# A minibinder against the helix and strand edge of a Deinococcus thioesterase

A loop tryptophan, lying between a helix and a β-strand, was the most distinctive residue of the site on this Deinococcus thioesterase. All structures and binding outcomes described here were computed predictions, and none was measured experimentally.

Target sequence: MSETSAPPAAPDRTRMPDLNWSDAHRAQLQMRYSDIDTNHHVNNGRYGEYLENARIQLMHDVGLWGEGERAVLARMEMDYVQEIRWGQALVVESLIEKIGRSSWTVMARILADGMPCAFARTVIVRVNAEHRPEPIPDGVREALRPLMVRG

Starting minibinder, 64 residues: MIRRRIRYRAPDFIVKGYTDDEMEAYAKELKANADGVVVLKFPDGYGVSVQFVDEVEEEDEDDQ

The predicted pose of the binder on its target:
């Protein structure tokens, strides 16, 4: 006896958290022609690099920028919502969901011409050269605080 | 609604004191052994992110 089957639901790539992005950190990105596949769309593999780009800009802007500073991505979840096409203006907006002792959780979205194209939730940990967690410096913690999501 | 998890084993890190040519050569070396490399130049150094992607199905969520 076959199971009851509904039509396969399209991945819920359009369901993003209902967040207030007005205070988000914003990173402008440059699209490279090599990012584009034969159908004039950005390869899905490039979305991660756009998020990495924005993460570096955020680190710079919050002062996590000393020689030898290290952070590792402990976990990343990404939803692909919509394709990005050549020529669209790329912006990554980032908010902070949580600030732990050595970690912070980023909720980010990629906008192409203002349209949400991907959503990511990333856990990042500050580490020393031995890859052991290090507490977030107070100045960095305070710079991250205005980026916290409400709630 | 999480479809897959990606693990990185290499850090984001800050490089100072390199010329543009030295950083380009270093980035090329990193790219030879990584799934992706991002380099951003700032007046006071470079930010580098290296990506080693392990696509792992998470078993903590009941395999449903």
């Amino acid at each position: 006896m076959s199971e009851t089957s509904a039509p396969p639901a399209a991945p819920d790539r359009t369901r993003m958290p209902d967040l207030n992005w007005s205070d988000a950190h914003r990173a402008q990105l440059q699209m490279r022609y090599s990012d584009i596949d034969t159908n004039h769309h950005v390869n899905n593999g490039r979305y991660g690099e756009y998020l990495e780009n924005a993460r570096i800009q955020l680190m710079h802007d919050v002062g996590l920028w000393g020689e030898g500073e290290r952070a590792v991505l402990a976990r990343m979840e990404m939803d692909y919502v919509q394709e990005i096409r050549w020529g669209q203006a790329l912006v990554v907006e980032s908010l902070i969901e949580k600030i732990g002792r050595s970690s912070w959780t980023v909720m980010a979205r990629i906008l192409a011409d203002g349209m949400p194209c991907a959503f990511a939730r990333t856990v990042i940990v500050r580490v020393n050269a031995e890859h052991r967690p290090e507490p977030i410096p107070d100045g960095v913690r305070e710079a991250l605080r205005p980026l916290m999501v409400r709630g | 609604m999480i479809r897959r998890r990606i693990r990185y084993r290499a850090p984001d890190f800050i490089v100072k004191g390199y010329t543009d040519d030295e950083m380009e050569a270093y980035a090329k070396e990193l790219k030879a052994n990584a799934d992706g490399v991002v380099v951003l130049k700032f007046p006071d150094g470079y930010g580098v992110s290296v990506q080693f992607v392990d696509e792992v199905e998470e078993e903590d969520e009941d395999d449903q």

In the starting model, the binder's first strand formed backbone hydrogen bonds with target E69 and A71, while its second and third strands lay against the target helix bearing E52, N53 and I56. The tryptophan, target W65, met binder I14, K16, F42 and D44. Each round made one substitution in the current lead, the best binder up to that point.

## The first strand and the tryptophan's surroundings

In round 1, Y8R scored below the starting design. The tyrosine had rested against target L73, and with arginine the complex could not be placed reliably. A flexible, charged side chain was probably a poor partner for that leucine.

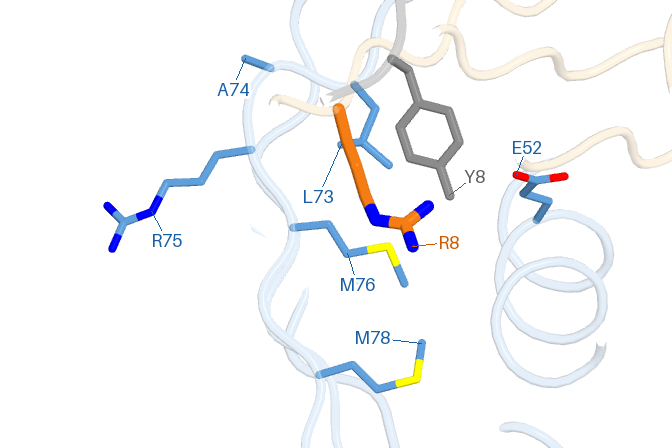
Y8R laid onto the earlier pose, with the old side chain gray, the new one orange, and target residues including E52, L73 and M76 blue. Only one of the repeated predictions is pictured each time, with dashes for its possible hydrogen bonds; a bond that most other predictions lack is treated as absent in the text.

Round 2 tried I14Y, and predicted affinity was lower. Isoleucine had leaned on target W65 while its backbone bonded to target E69. The variant gave no dependable pose, so crowding by the larger ring was only a possible explanation.

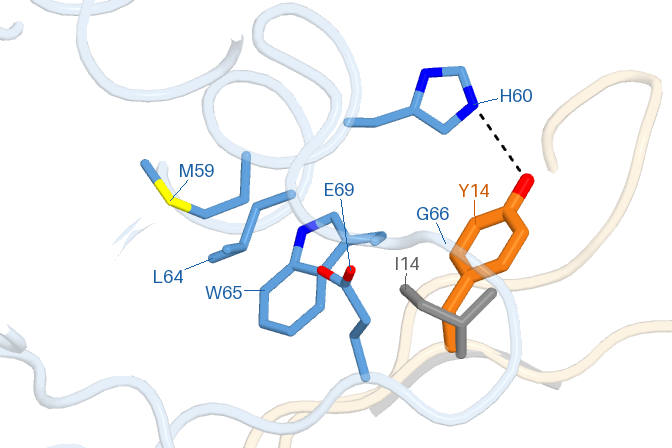
I14Y beside target M59, W65 and E69.

D12I, in round 3, scored above the starting design and became the current lead. The aspartate's salt bridge to target R55 was lost, but isoleucine kept the contact with target M59 and the backbone bond to A71, and now packed against A71 too. The pose shifted, adding a salt bridge from binder R3 to target D79 and a hydrogen bond from binder S49 to target E52. Nonpolar packing seemed to suit this spot better than a charge pair, although the shift may have contributed.

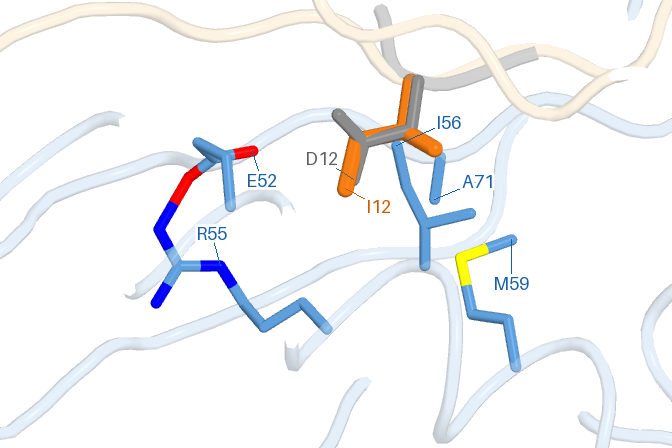
D12I among target R55, M59 and A71.

With F42I in round 4, predicted affinity was far lower. The phenylalanine, on the second strand, had spanned target I56, Q57, H60 and W65, and no trustworthy complex emerged without it. The shorter, branched isoleucine presumably could not bridge helix and loop as the ring had.

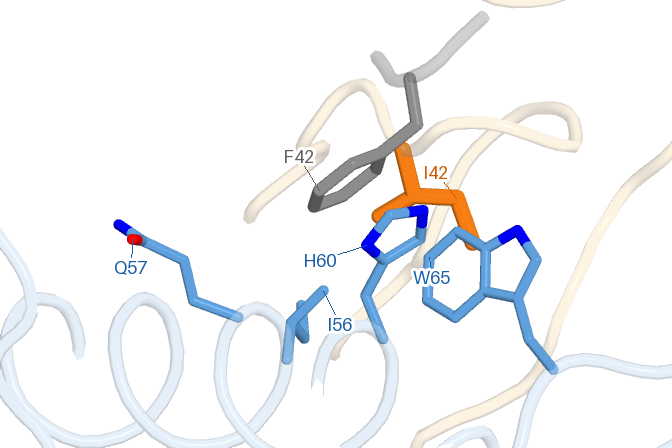
F42I laid onto the earlier pose, with target I56, Q57, H60 and W65.

Round 5 introduced F13S, which scored far below the current lead. The ring had only grazed target E69 and R70, yet the serine variant's placement was uncertain. Contacts did not explain the loss; the phenylalanine may have supported the binder's own strand.

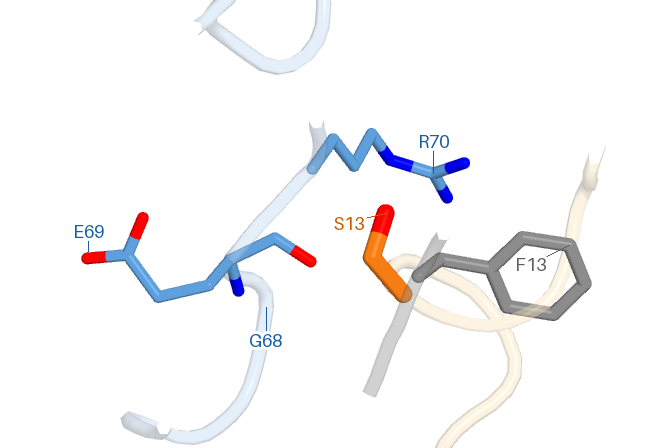
F13S laid onto the earlier pose, near target G68, E69 and R70.

## The helix face and the strand pairing

L40V gave higher predicted affinity in round 6 and was carried forward. Valine touched the same target residues as leucine, N53 and I56, while binder F42 lost contact with target I56 and binder Q51 with target E52. These changes offered no clear reason for the gain, though valine's compactness and preference for β-strands might have helped.

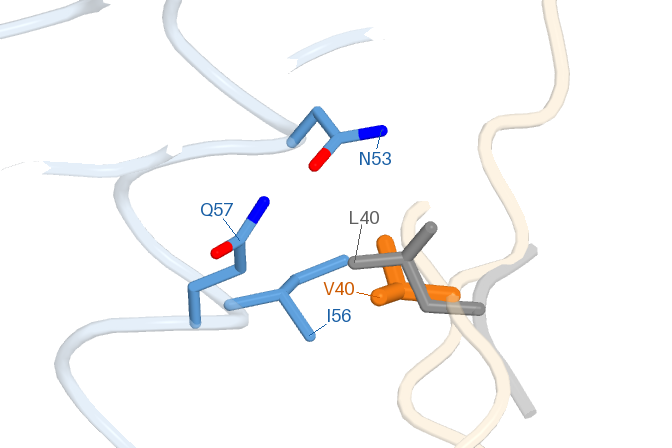
L40V against target N53, I56 and Q57.

In round 7, P11L scored far above the current lead and replaced it. Proline had only brushed target A71 and V72, and leucine was similarly light on these and on R70 and H131. Elsewhere, binder Y8 gained a hydrogen bond and packing with target E52, and binder Q51 regained its E52 contact, while binder R4 lost its backbone bond to target M78 and its contact with Y80. Proline fits β-strands poorly, so its removal plausibly let the strand settle better.

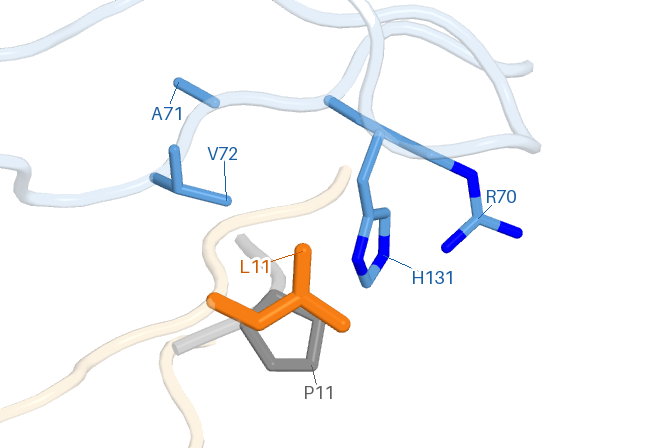
P11L near target R70, A71, V72 and H131.

Round 8, L11I, left predicted affinity about the same, and leucine stayed. Isoleucine lay more closely against target R70, V72 and H131, but the added packing apparently counted for little.

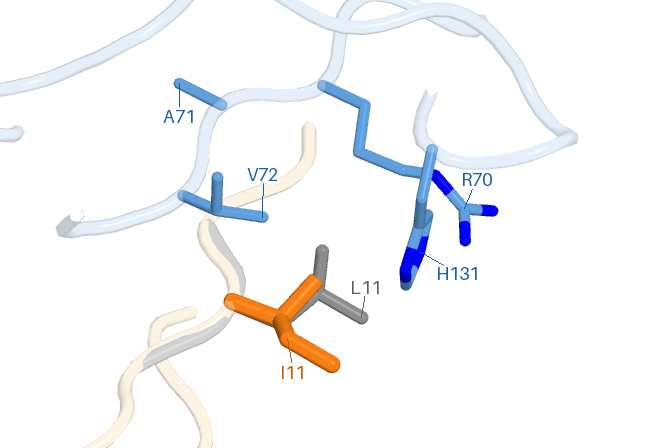
L11I with target R70, V72 and H131.

V38R scored far below the current lead in round 9. Valine had sat against target E49, E52 and N53. Arginine formed a salt bridge with E49 but approached the like charge of target R32. Binder Y8 and Q51 lost their hold on target E52, although binder I12 gained a contact there. Repulsion and this disturbance probably outweighed the new charge pair.

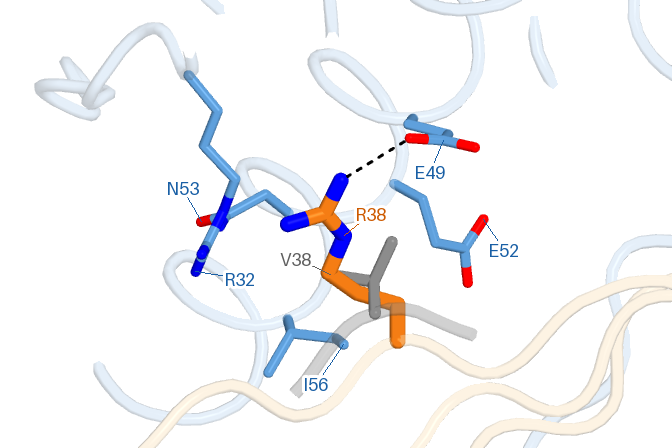
V38R among target R32, E49, E52 and N53.

Round 10 brought G47D and a much lower predicted affinity. This third-strand glycine had made only glancing contact with target I56 and W65, and the variant had no reliable pose. Aspartate likely forced bulk and charge into a tight, nonpolar space.

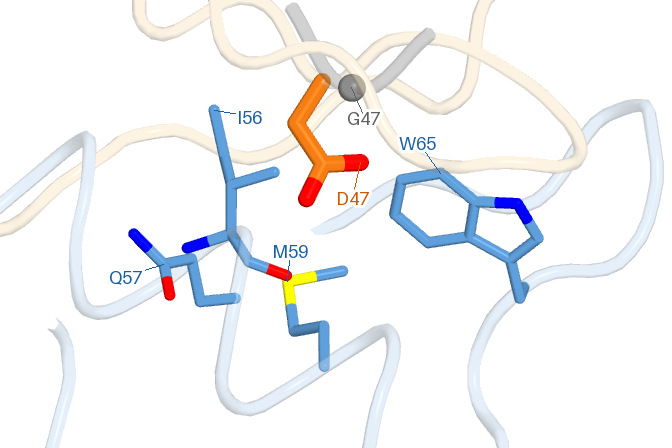
G47D laid onto the earlier pose, beside target I56 and W65.

L11F, in round 11, scored about level with the current lead and was not kept. The ring rested on target V72 and H131, which leucine had hardly reached. Three different hydrophobic residues had now performed alike, suggesting that the earlier gain came mainly from removing proline.

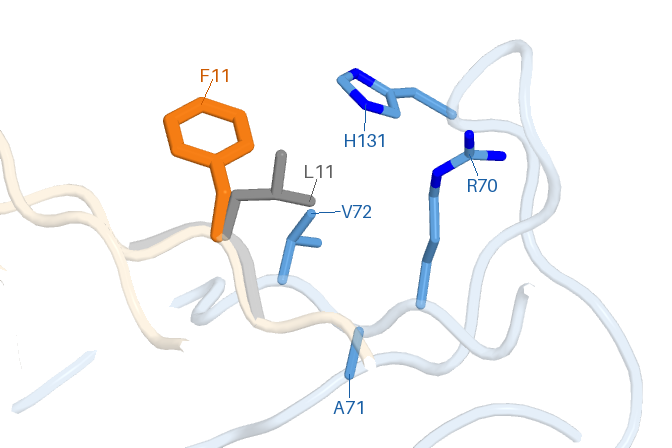
L11F beside target V72 and H131.

In round 12, V40T lowered predicted affinity. Threonine, close to valine in shape, kept the contact with target I56 but exchanged packing on target N53 for a hydrogen bond. That bond perhaps failed to repay the cost of taking a hydroxyl out of water.

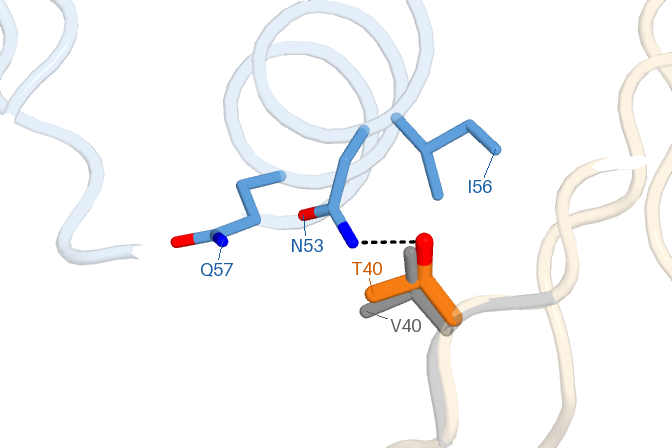
V40T with target N53, I56 and Q57.

Round 13 tested V40F, which also scored below the current lead. The ring touched target N53 and Q57 but left I56, and binder D44 lost a backbone hydrogen bond to target W65. Since valine had outperformed leucine, threonine and phenylalanine, the position appeared to favor a side chain both small and nonpolar.

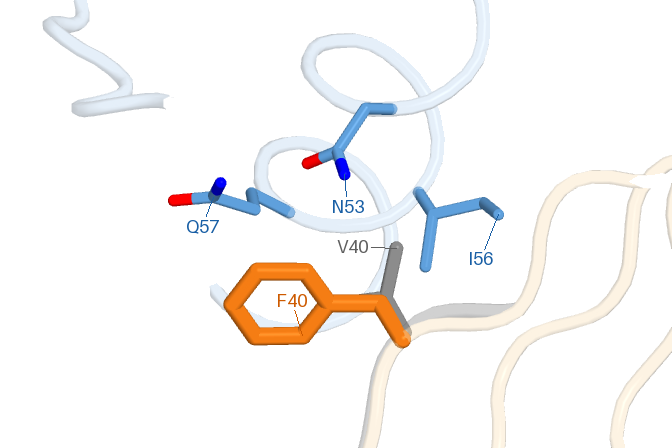
V40F with target N53, I56 and Q57.

## The helix glutamates and the binder's loop

S49R, in round 14, made predicted affinity far lower. Serine had touched and hydrogen-bonded to target E52. Arginine formed a salt bridge with it, and binder I12 gained contact with target I56, but binder Y8 lost its interactions with target E52 and M76. As at binder position 38, a new salt bridge seemed to come at the tyrosine's expense.

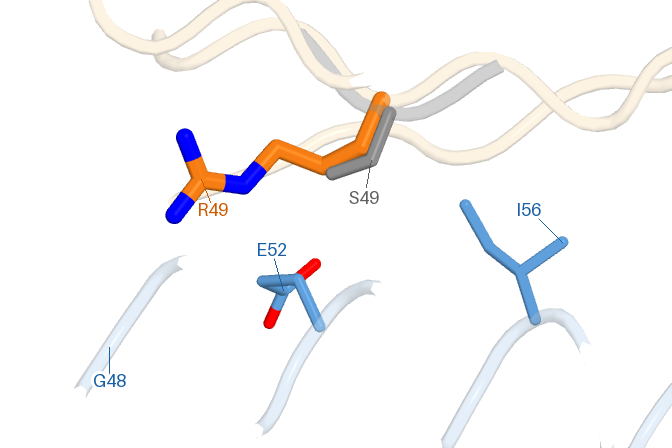
S49R near target G48, E52 and I56.

In round 15, V37S scored far below the current lead. Valine had scarcely met target E49, so the contacts did not account for the variant's lack of a convincing pose. Serine may have weakened the binder's second strand or its core.

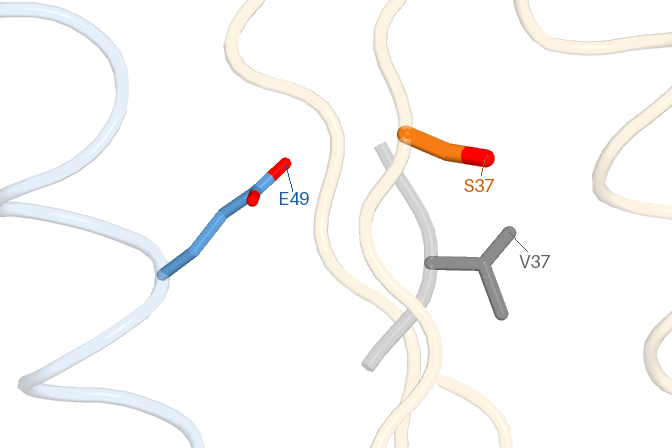
V37S laid onto the earlier pose, with target E49.

Round 16 made the loop substitution D44T, and predicted affinity fell sharply. Aspartate had hydrogen-bonded to target H60 and W65, with a backbone bond to W65 as well; threonine bonded only to W65 and lacked the backbone bond. The pose shifted, bringing binder R7 near the like charge of target R75. Binder I14 lost its backbone bond to target E69, and binder K16 its packing on target W65 and E67. The carboxylate therefore seemed to anchor this end of the interface.

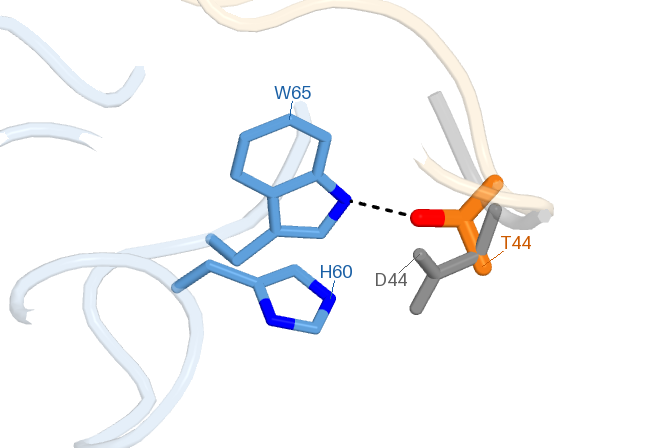
D44T beside target H60 and W65.

## The interface as a whole

The best design overall carried P11L/D12I/L40V and scored far above the start, with a confidently modelled interface.

Final sequence: MIRRRIRYRALIFIVKGYTDDEMEAYAKELKANADGVVVVKFPDGYGVSVQFVDEVEEEDEDDQ

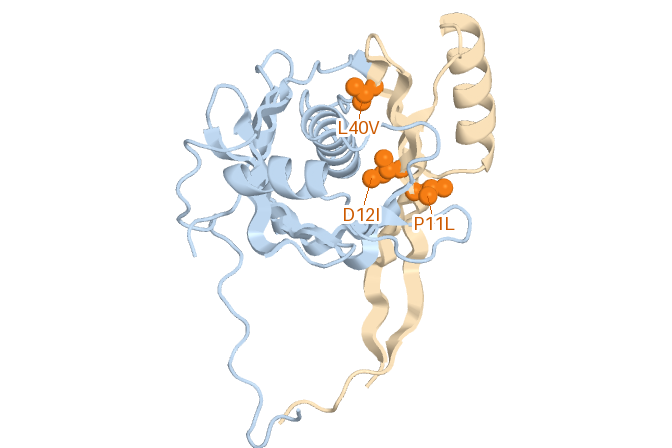
The whole final complex, with the target pale blue, the binder pale orange, and side chains that differ from the start as orange spheres.

The predictions favored a binder strand whose backbone paired with target L73, A71 and E69 through positions 10, 12 and 14. Along it they preferred tyrosine at 8 against target E52, L73 and M76, isoleucine at 12 against target M59 and A71, and isoleucine at 14 against target W65. Leucine, isoleucine and phenylalanine served about equally in place of proline at 11. On the target helix, they favored compact binder side chains: valine at 38 and 40, and serine at 49. Around target H60 and W65, they favored the binder's aromatic F42, acidic D44 and minimal G47.

The predictions argued against arginine at binder positions 8, 38 and 49, even where it made a salt bridge, and against tyrosine at 14, a polar or bulky residue at 40, and aspartate at 47. They also disfavored serine in place of binder F13 or V37, hydrophobic residues that appeared to matter despite making little contact with the target.